Antibody substitutions against a ParA family protein

Target, a ParA family protein from Gammaproteobacteria (residues unprefixed): MCVSATVCSKGGVGKTTSTANLGGLLADAGFRVLLIDLDSQPTLSSYYELSQPAPGGVYELLATDLVDLDQIISKTAIPNLDIVVSNDYRNQLQQLLLNAPNGRFRLIGLLDRFSDRYDAILKRI

Starting antibody Fv (heavy chain H: and light chain L:, each numbered sequentially): VH: QVQLVQSGAEVKKPGASVKVSCKASGYTSDEGEIHWVRQAPGQGLEWMGYISAYGVVTNYHQNFKDRVTMTRDTSISTAYMELSRLRSDDTAVYYCARGWPPLSPHDNERPWGQGTTVTVSS VL: DIVMSQSPSSLSASVGDRVTITCKSSQSVTLKYNGINLLAWYQQKPGKSPKLLIYWGSNRASGVPDRFSGSGSGTDFTLTISSLQPEDFATYYCQQDYGLSTFGQGTKLEIK

A model of the two together, with the target as the first chain:
């Protein structure tokens, strides 16, 4: 059973830290955790050292119909904790979420693809 | 393999507009960016702009911003570049090209269209 | 705009020669989080569209011979052709895709 949660950050340093701490605590408890950083300011993505950085991130997740998950999931230095980094260097993320066909629903459709690999998915917006 | 096929050559007079089409075929035809690049006779490549996946964002180079419109029709996997108020120094070959990102197993190619010659003369 | 400066502008060489073409960007084109360079090299023959040779600074595109290699990071990039063949005489362009894309001015490689 995979648990998915959405964490919204409206200002404040504590929300990024709380999301990072929850992910780390679940990973330390032995759960396989995926973080998805949907914030165009990549503060969550900057929090973790990456042991295996992927070539892509959240942009490719939203802009590519048949994305190869191994090309967008980075491994952090923390065991059991992986991340799809915020790589919105072209500043397209908000428009993709709001206006592309199936926008936000693309993430829902992708939960099935992630659920075999992860016990928890934390999405930071 | 993804292929980009462009519309045919055009001859235009100064002040007119031209609309070049770029049809994608194959897997991932609606994904990623479509870039437009032109090349005047004997000159290098000049980037004009791109249109994002699904046509939701356009970004134009400053030199073309007030004269170019880029659109996409995903129902037919076709991108368009329209350049208005043509002048003789717009004579060039116009290319469409698939841009970043090349992240599917088949995307390491970044294909270009065959080019569309646009001649602007009085 | 990120300015791309290629060197040399033109080059004469013989079949079998080793050739090096450089490209410098006005700012880094390397993604910090993964180290990928958003830098490509293209070959263009007269009357033809450009053909991708190298992506991400050093990765050969499908079907590109081993004699083509790319190297560098940050602002300084190099295309090397280890042993020129007759079909390699063409114009070569670098392209950055970190910002709004720009091309180098090109390097014309001619038969000596």
């Amino acid at each position: 059973m995979c648990v998915s949660a959405t964490v919204c950050s409206k200002g404040g340093v504590g929300k990024t830290t709380s999301t990072a701490n929850l992910g780390g605590l679940l990973a330390d408890a032995g759960f396989r955790v995926l973080l998805i950083d949907l914030d165009s300011q990549p503060t969550l993505s900057s929090y973790y050292e990456l042991s295996q950085p992927a070539p892509g991130g959240v942009y490719e997740l939203l802009a590519t119909d048949l994305v190869d998950l191994d090309q967008i999931i980075s491994k952090t230095a923390i065991p059991n904790l992986d991340i799809v980094v915020s790589n919105d260097y072209r500043n397209q993320l908000q428009q993709l979420l709001l206006n592309a066909p199936n926008g936000r629903f693309r993430l829902i459709g992708l939960l099935d693809r992630f659920s075999d690999r992860y016990d928890a998915i934390l999405k930071r917006i | 393999q993804v292929q980009l096929v462009q519309s045919g050559a055009e001859v235009k007079k100064p002040g007119a507009s031209v609309k070049v089409s770029c049809k994608a075929s194959g897997y991932t035809s609606d994904e990623g960016e479509i870039h437009w690049v032109r090349q005047a006779p004997g000159q290098g490549l000049e980037w004009m702009g791109y249109i994002s996946a699904y046509g939701v964002v356009t970004n134009y180079h400053q030199n073309f911003k007030d004269r170019v419109t880029m659109t996409r029709d995903t129902s037919i996997s076709t991108a368009y570049m329209e350049l208005s108020r043509l002048r003789s120094d717009d004579t060039a070959v116009y290319y469409c090209a698939r841009g970043w990102p090349p992240l599917s197993p088949h995307d390491n190619e970044r294909p270009w269209g065959q080019g569309t010659t646009v001649t602007v003369s009085s | 705009d990120i300015v791309m400066s290629q060197s040399p502008s033109s080059l004469s060489a013989s079949v079998g020669d080793r050739v090096t073409i450089t490209c410098k960007s006005s700012q880094s084109v390397t993604l910090k989080y993964n180290g990928i360079n958003l830098l490509a090299w293209y070959q263009q023959k007269p009357g033809k569209s450009p053909k991708l040779l190298i992506y991400w600074g050093s990765n050969r595109a499908s079907g590109v011979p081993d004699r083509f290699s790319g190297s560098g990071s940050g602002t300084d990039f190099t295309l090397t052709i280890s042993s020129l063949q007759p079909e390699d005489f063409a114009t070569y362009y670098c392209q950055q895709d970190y910002g709004l894309s720009t091309f180098g001015q090109g390097t014309k490689l001619e038969i000596k």

All structures and outcomes described here were computed, by predicting each complex and assessing its interface, rather than measured.

1. H:p.Ser52Asn/H:p.Tyr54Phe ranked far worse than the starting design, which remained the template. In CDR-H2, H:Ser52 had only grazed Gln92, whereas H:Tyr54 had hydrogen-bonded to Asp65 and Arg106 and rested against Ala100, Pro101 and Arg106. The mutant could not be placed reliably on the target. Loss of the tyrosine hydroxyl was a plausible cause, though the asparagine may have contributed.

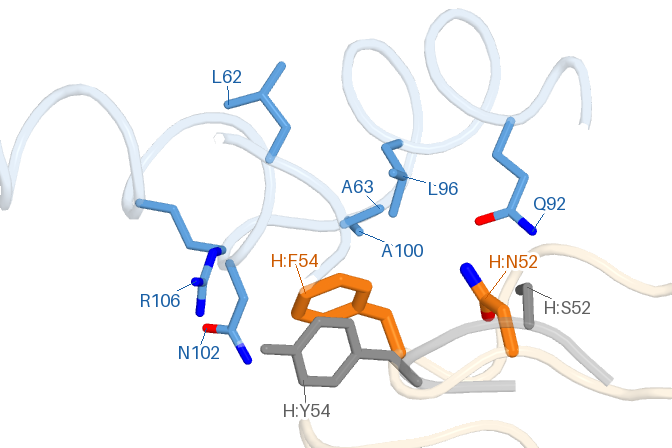
H:p.Tyr54Phe and H:p.Ser52Asn near Gln92, Ala100 and Arg106, with old side chains gray, new ones orange and target residues blue. Throughout, dashed lines are the polar contacts of just the one model drawn; the text counts only contacts that most of the models share.

2. H:p.Trp100Leu/H:p.Pro102Leu/H:p.Asp107Gly came out ahead in the prediction and became the template. Of these CDR-H3 residues, only H:Trp100 had reached the target, brushing Tyr59, Glu60, Tyr89 and Arg90, and none of the replacements made a lasting contact. Elsewhere, H:Gly32 gained a main-chain hydrogen bond with Ala63, while H:Pro101 left Tyr59. The benefit may have come from reshaping the loop, but no single substitution could be credited.

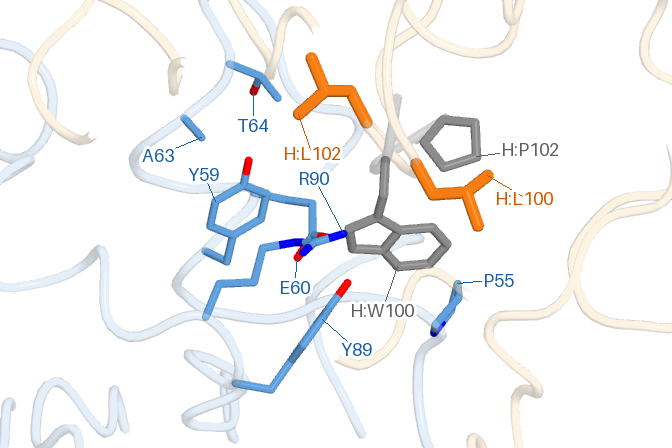
H:p.Pro102Leu and H:p.Trp100Leu with Pro55, Tyr59, Glu60, Tyr89 and Arg90 of the target.

3. H:p.Asn108Asp was predicted to diminish binding and was set aside. The substitution added a negative charge to CDR-H3, but neither side chain engaged the target consistently, so the contacts did not explain the decline.

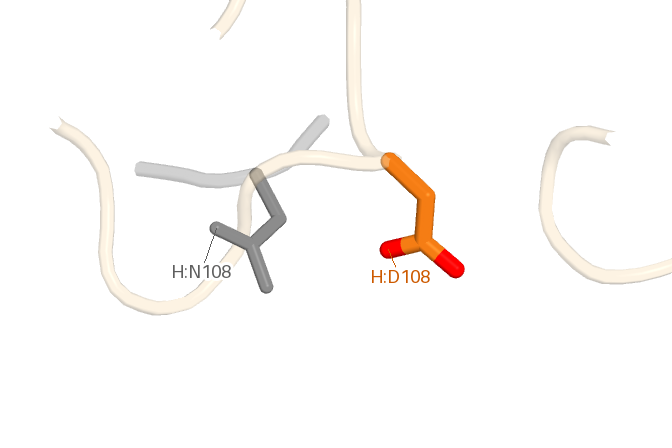
H:p.Asn108Asp, with the old binder overlaid on the new pose and no target residue near enough to draw.

4. With H:p.Pro105Lys, predicted binding was stronger, and the mutant became the template. The proline had made no lasting contact, and the lysine only skimmed Gln71. However, H:Leu102 settled against Pro55 and Gly56, H:Tyr50 leaned on Gln92, and H:Glu31 no longer lay near the like-charged Asp65. Replacing a rigid proline perhaps let the loop fit better, outweighing losses that included the H:Gly32 bond to Ala63.

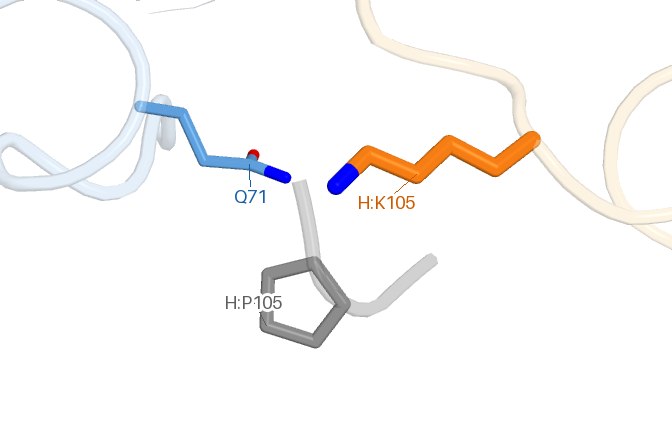
H:p.Pro105Lys beside Gln71, with the old binder overlaid on the new pose.

5. H:p.Glu33Asp/H:p.Tyr50Asn/L:p.Tyr33Phe fell far behind the template in the prediction. H:Glu33 had formed a salt bridge with Arg90 and a hydrogen bond with Tyr59, H:Tyr50 had lain against Arg90 and Gln92, and L:Tyr33 had hydrogen-bonded to Asn87 and the Pro55 backbone. No trustworthy binding mode emerged for the mutant. A shorter acid, a missing ring and a missing hydroxyl could each have been responsible.

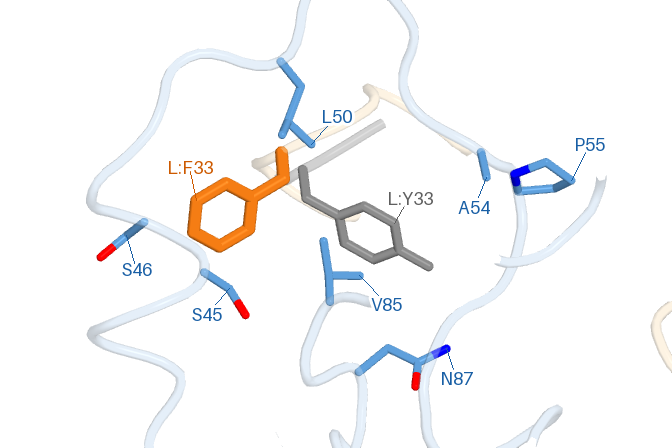
L:p.Tyr33Phe near Leu50, Pro55, Val85 and Asn87, with the mutant overlaid on the earlier design's pose.

6. H:p.Tyr54Arg ranked about level with the template, which was retained. The tyrosine had hydrogen-bonded to Asp65 and Arg106 and also touched Ala63, Thr64 and Pro101. Arginine formed a salt bridge with Asp65 but brought its positive charge close to Arg106. Between these oppositely charged residues, the new attraction seemingly just offset the repulsion and the lost contacts.

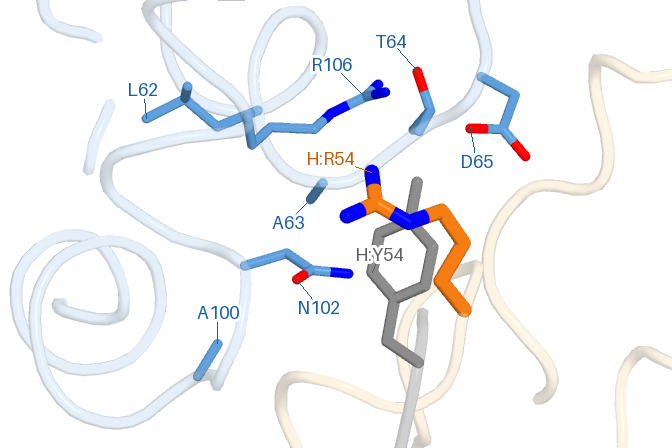
H:p.Tyr54Arg among Ala63, Thr64, Asp65 and Arg106.

7. H:p.Thr58Ser/H:p.Asn108Asp was predicted to boost binding and was adopted as the template. Neither position held a target contact before or after, suggesting an indirect effect. H:Leu100 now met Thr64, H:Pro101 met Tyr89, and L:Asp97 gained a backbone hydrogen bond to Arg90, although H:Tyr50 released Gln92. The aspartate alone had ranked worse in mutant 3, but that template lacked H:Lys105, so the gain could not be assigned to the serine.

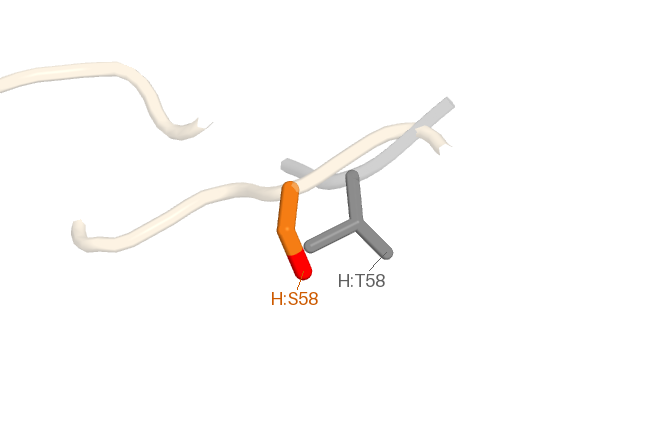
H:p.Thr58Ser, with no target residue close enough to show.

8. H:p.Leu103Gln ranked worse and was not kept. The leucine had rested on Glu60 and Gln71, whereas glutamine hydrogen-bonded to Tyr89 instead. Neighboring CDR-H3 residues lost their contacts with Thr64, Tyr89 and Gly56. The new polar bond apparently did not repay the disturbed packing along the loop.

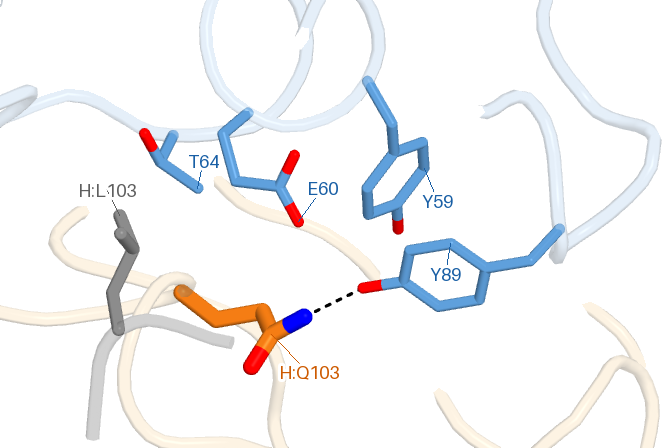
H:p.Leu103Gln with Tyr59, Glu60, Thr64 and Tyr89, the old binder overlaid on the new pose.

9. L:p.Ile36Thr made predicted binding much weaker, and the template stood. This CDR-L1 isoleucine had sat against Pro55, a contact that the smaller, more polar threonine failed to maintain. H:Glu33 also shifted from Tyr59 toward Gln92, and H:Glu31 again approached the like-charged Asp65. The result suggested that nonpolar cover for the proline ring helped position the wider interface.

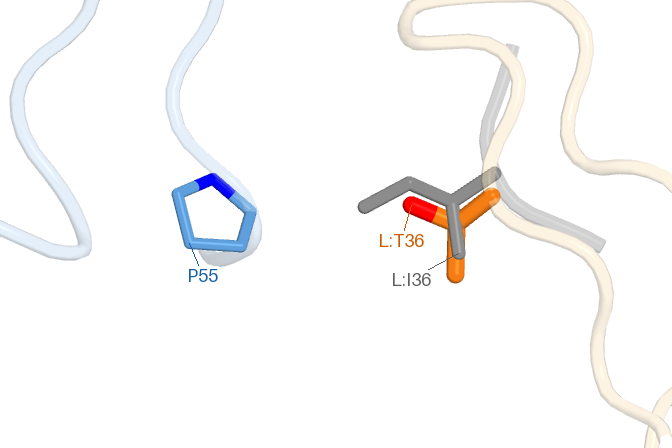
L:p.Ile36Thr next to the target's Pro55.

10. H:p.Leu102Phe came out far behind in the prediction and was discarded. Leucine had fitted among Pro55, Gly56, Glu60 and Tyr89, while phenylalanine made only glancing contact with Glu60 and Gln71. H:Leu100 and H:Pro101 also lost their hold on Thr64 and Tyr89. Since both side chains are hydrophobic, the ring's size and flat shape were the likely difficulty.

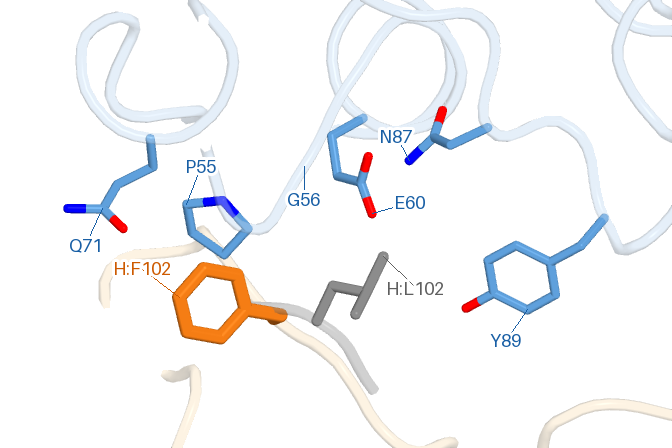
H:p.Leu102Phe with Pro55, Gly56, Glu60, Gln71 and Tyr89.

11. For H:p.His35Tyr/H:p.Leu102Arg/L:p.Leu31Val, predicted binding was weaker than the template's. H:Tyr35 turned a faint contact with Arg90 into packing and a hydrogen bond, and L:Val31 preserved the contact with Tyr89. H:Arg102, however, kept only Glu60 of the leucine's partners and placed a positive charge near Arg90. That was the most evident liability, although the mutant did not isolate it.

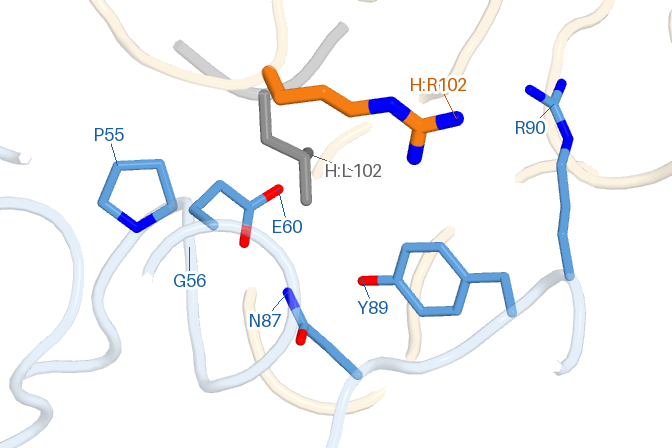
H:p.Leu102Arg near Pro55, Glu60, Tyr89 and Arg90.

12. H:p.Leu103Tyr ranked worse, leaving the template unchanged. Tyrosine stayed against Gln71 but exchanged the leucine's contact with Glu60 for one with Leu66. As with glutamine at this position, the decline accompanied a departure from Glu60, which suggested that leucine suited the space between Glu60 and Gln71.

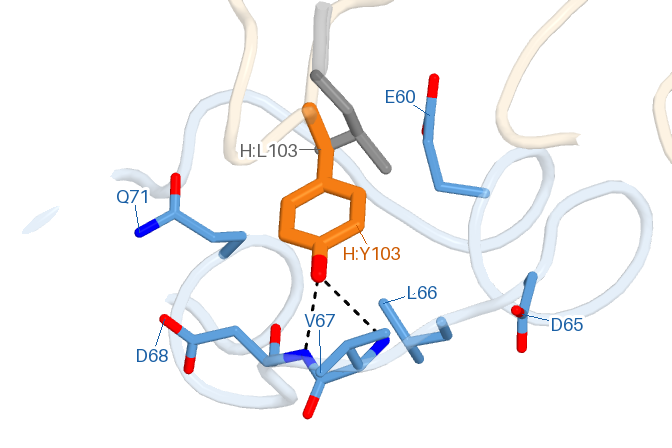
H:p.Leu103Tyr alongside Glu60, Leu66 and Gln71.

13. H:p.Tyr50Leu/H:p.Tyr54Asp/H:p.Leu103Lys was predicted to diminish binding and was not carried forward. H:Leu50 still lay against Arg90. H:Asp54 formed a salt bridge with Arg106 but gave up the tyrosine's hydrogen bond to Asp65, while H:Lys103 traded packing against Glu60 and Gln71 for a backbone hydrogen bond to Gln71. The new polar interactions seemingly fell short of those lost, though each substitution's share was unknown.

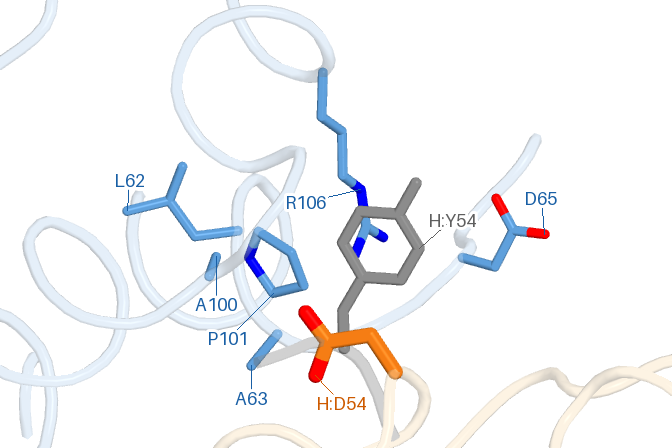
H:p.Tyr54Asp with Asp65, Pro101 and Arg106.

14. H:p.Ser58Thr/H:p.Leu102Ile/L:p.Leu39Phe came out behind the template in the prediction. H:Ile102 retained Pro55, Glu60 and Tyr89 but no longer reached Gly56, perhaps because isoleucine branches closer to the backbone. The other two positions had no persistent target contact in either form. Indirect effects remained possible, especially as the threonine reversed part of mutant 7.

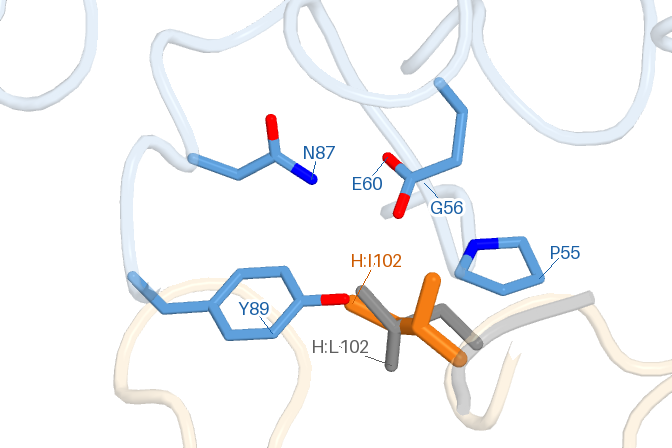
H:p.Leu102Ile among Pro55, Gly56, Glu60 and Tyr89.

15. H:p.Leu100Pro/H:p.Leu102Phe ranked far worse and was dropped. The binder shifted on the target, with H:Pro100 touching Arg90 and making a backbone hydrogen bond to Tyr59 in place of the leucine's contact with Thor64. H:Phe102 kept none of the partners of H:Leu102, and H:Glu31 moved close to Asp65. Phenylalanine alone had already been very costly in mutant 10, and the proline did not rescue it.

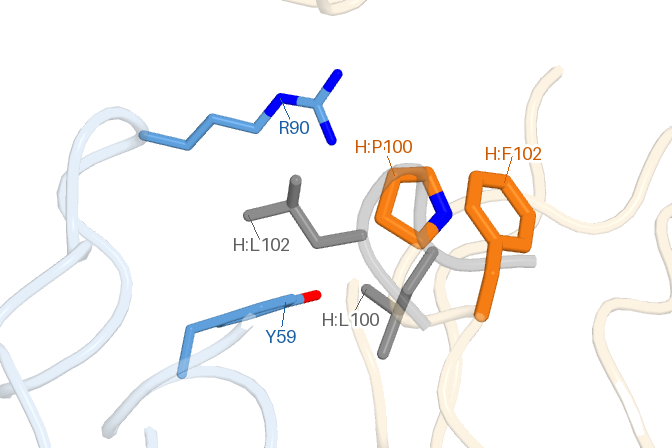
H:p.Leu102Phe and H:p.Leu100Pro with Tyr59 and Arg90, the old binder overlaid on the new pose.

16. L:p.Tyr33Trp was predicted to diminish binding sharply, so the tyrosine stayed. Both rings lay against Leu50, Val85 and Asn87, but tryptophan replaced the hydrogen bonds to Asn87 and the Pro55 backbone with one to the Ala54 backbone. L:Gly99 also lost its main-chain bond with Tyr89. Aromatic packing alone appeared insufficient at a site that suited the tyrosine's size and hydroxyl position.

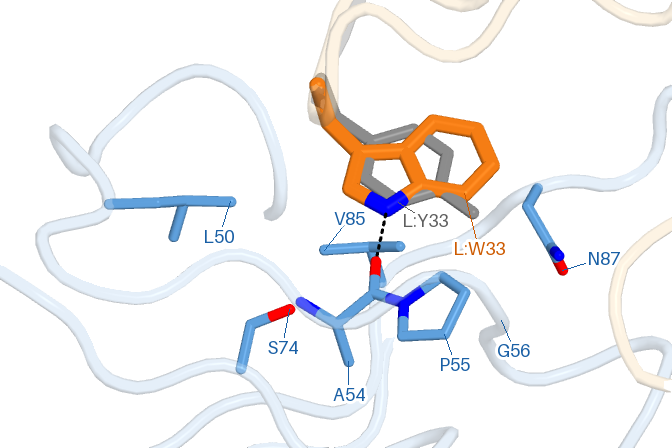
L:p.Tyr33Trp with Leu50, Ala54, Pro55, Val85 and Asn87.

The best design overall was mutant 7, which ranked far better than the start and had a confidently predicted interface. It carried H:p.Thr58Ser/H:p.Trp100Leu/H:p.Pro102Leu/H:p.Pro105Lys/H:p.Asp107Gly/H:p.Asn108Asp.

Its sequence was: VH: QVQLVQSGAEVKKPGASVKVSCKASGYTSDEGEIHWVRQAPGQGLEWMGYISAYGVVSNYHQNFKDRVTMTRDTSISTAYMELSRLRSDDTAVYYCARGLPLLSKHGDERPWGQGTTVTVSS VL: DIVMSQSPSSLSASVGDRVTITCKSSQSVTLKYNGINLLAWYQQKPGKSPKLLIYWGSNRASGVPDRFSGSGSGTDFTLTISSLQPEDFATYYCQQDYGLSTFGQGTKLEIK

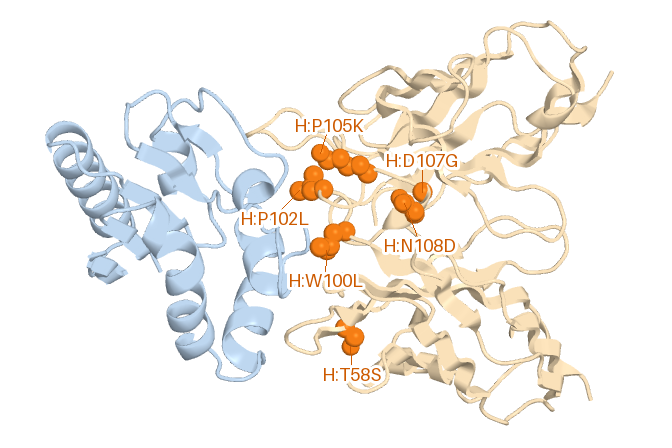
The whole final complex, with the target pale blue, the binder pale orange and side chains that differ from the start as orange spheres.

The predictions favored a binder that surrounded the target's Pro55 and Tyr89 with well-fitted nonpolar side chains. L:Ile36 and L:Trp56 covered Pro55, while L:Leu31, L:Leu38 and H:Pro101 met Tyr89. H:Leu102 spanned both, and H:Leu103 extended the packing to Glu60 and Gln71. Several retained substitutions made little or no contact themselves and may have helped position the loops.

Among polar interactions, the predictions favored acids at H:Glu33 and L:Asp97 to pair with Arg90, with H:Tyr50 lying alongside. They also preferred L:Tyr33, bonded to Asn87 and the Pro55 backbone, and a hydrogen-bond donor facing Asp65, where H:Tyr54 and H:Arg54 served about equally.

The clearest choices to avoid, on these predictions, were phenylalanine for H:Leu102, glutamine or tyrosine for H:Leu103, threonine for L:Ile36 and tryptophan for L:Tyr33. Combined mutants argued less firmly against removing the hydroxyl of H:Tyr54 or L:Tyr33, or placing a positive charge near Arg90. Substitutions that traded established packing for a new hydrogen bond or salt bridge did not come out ahead.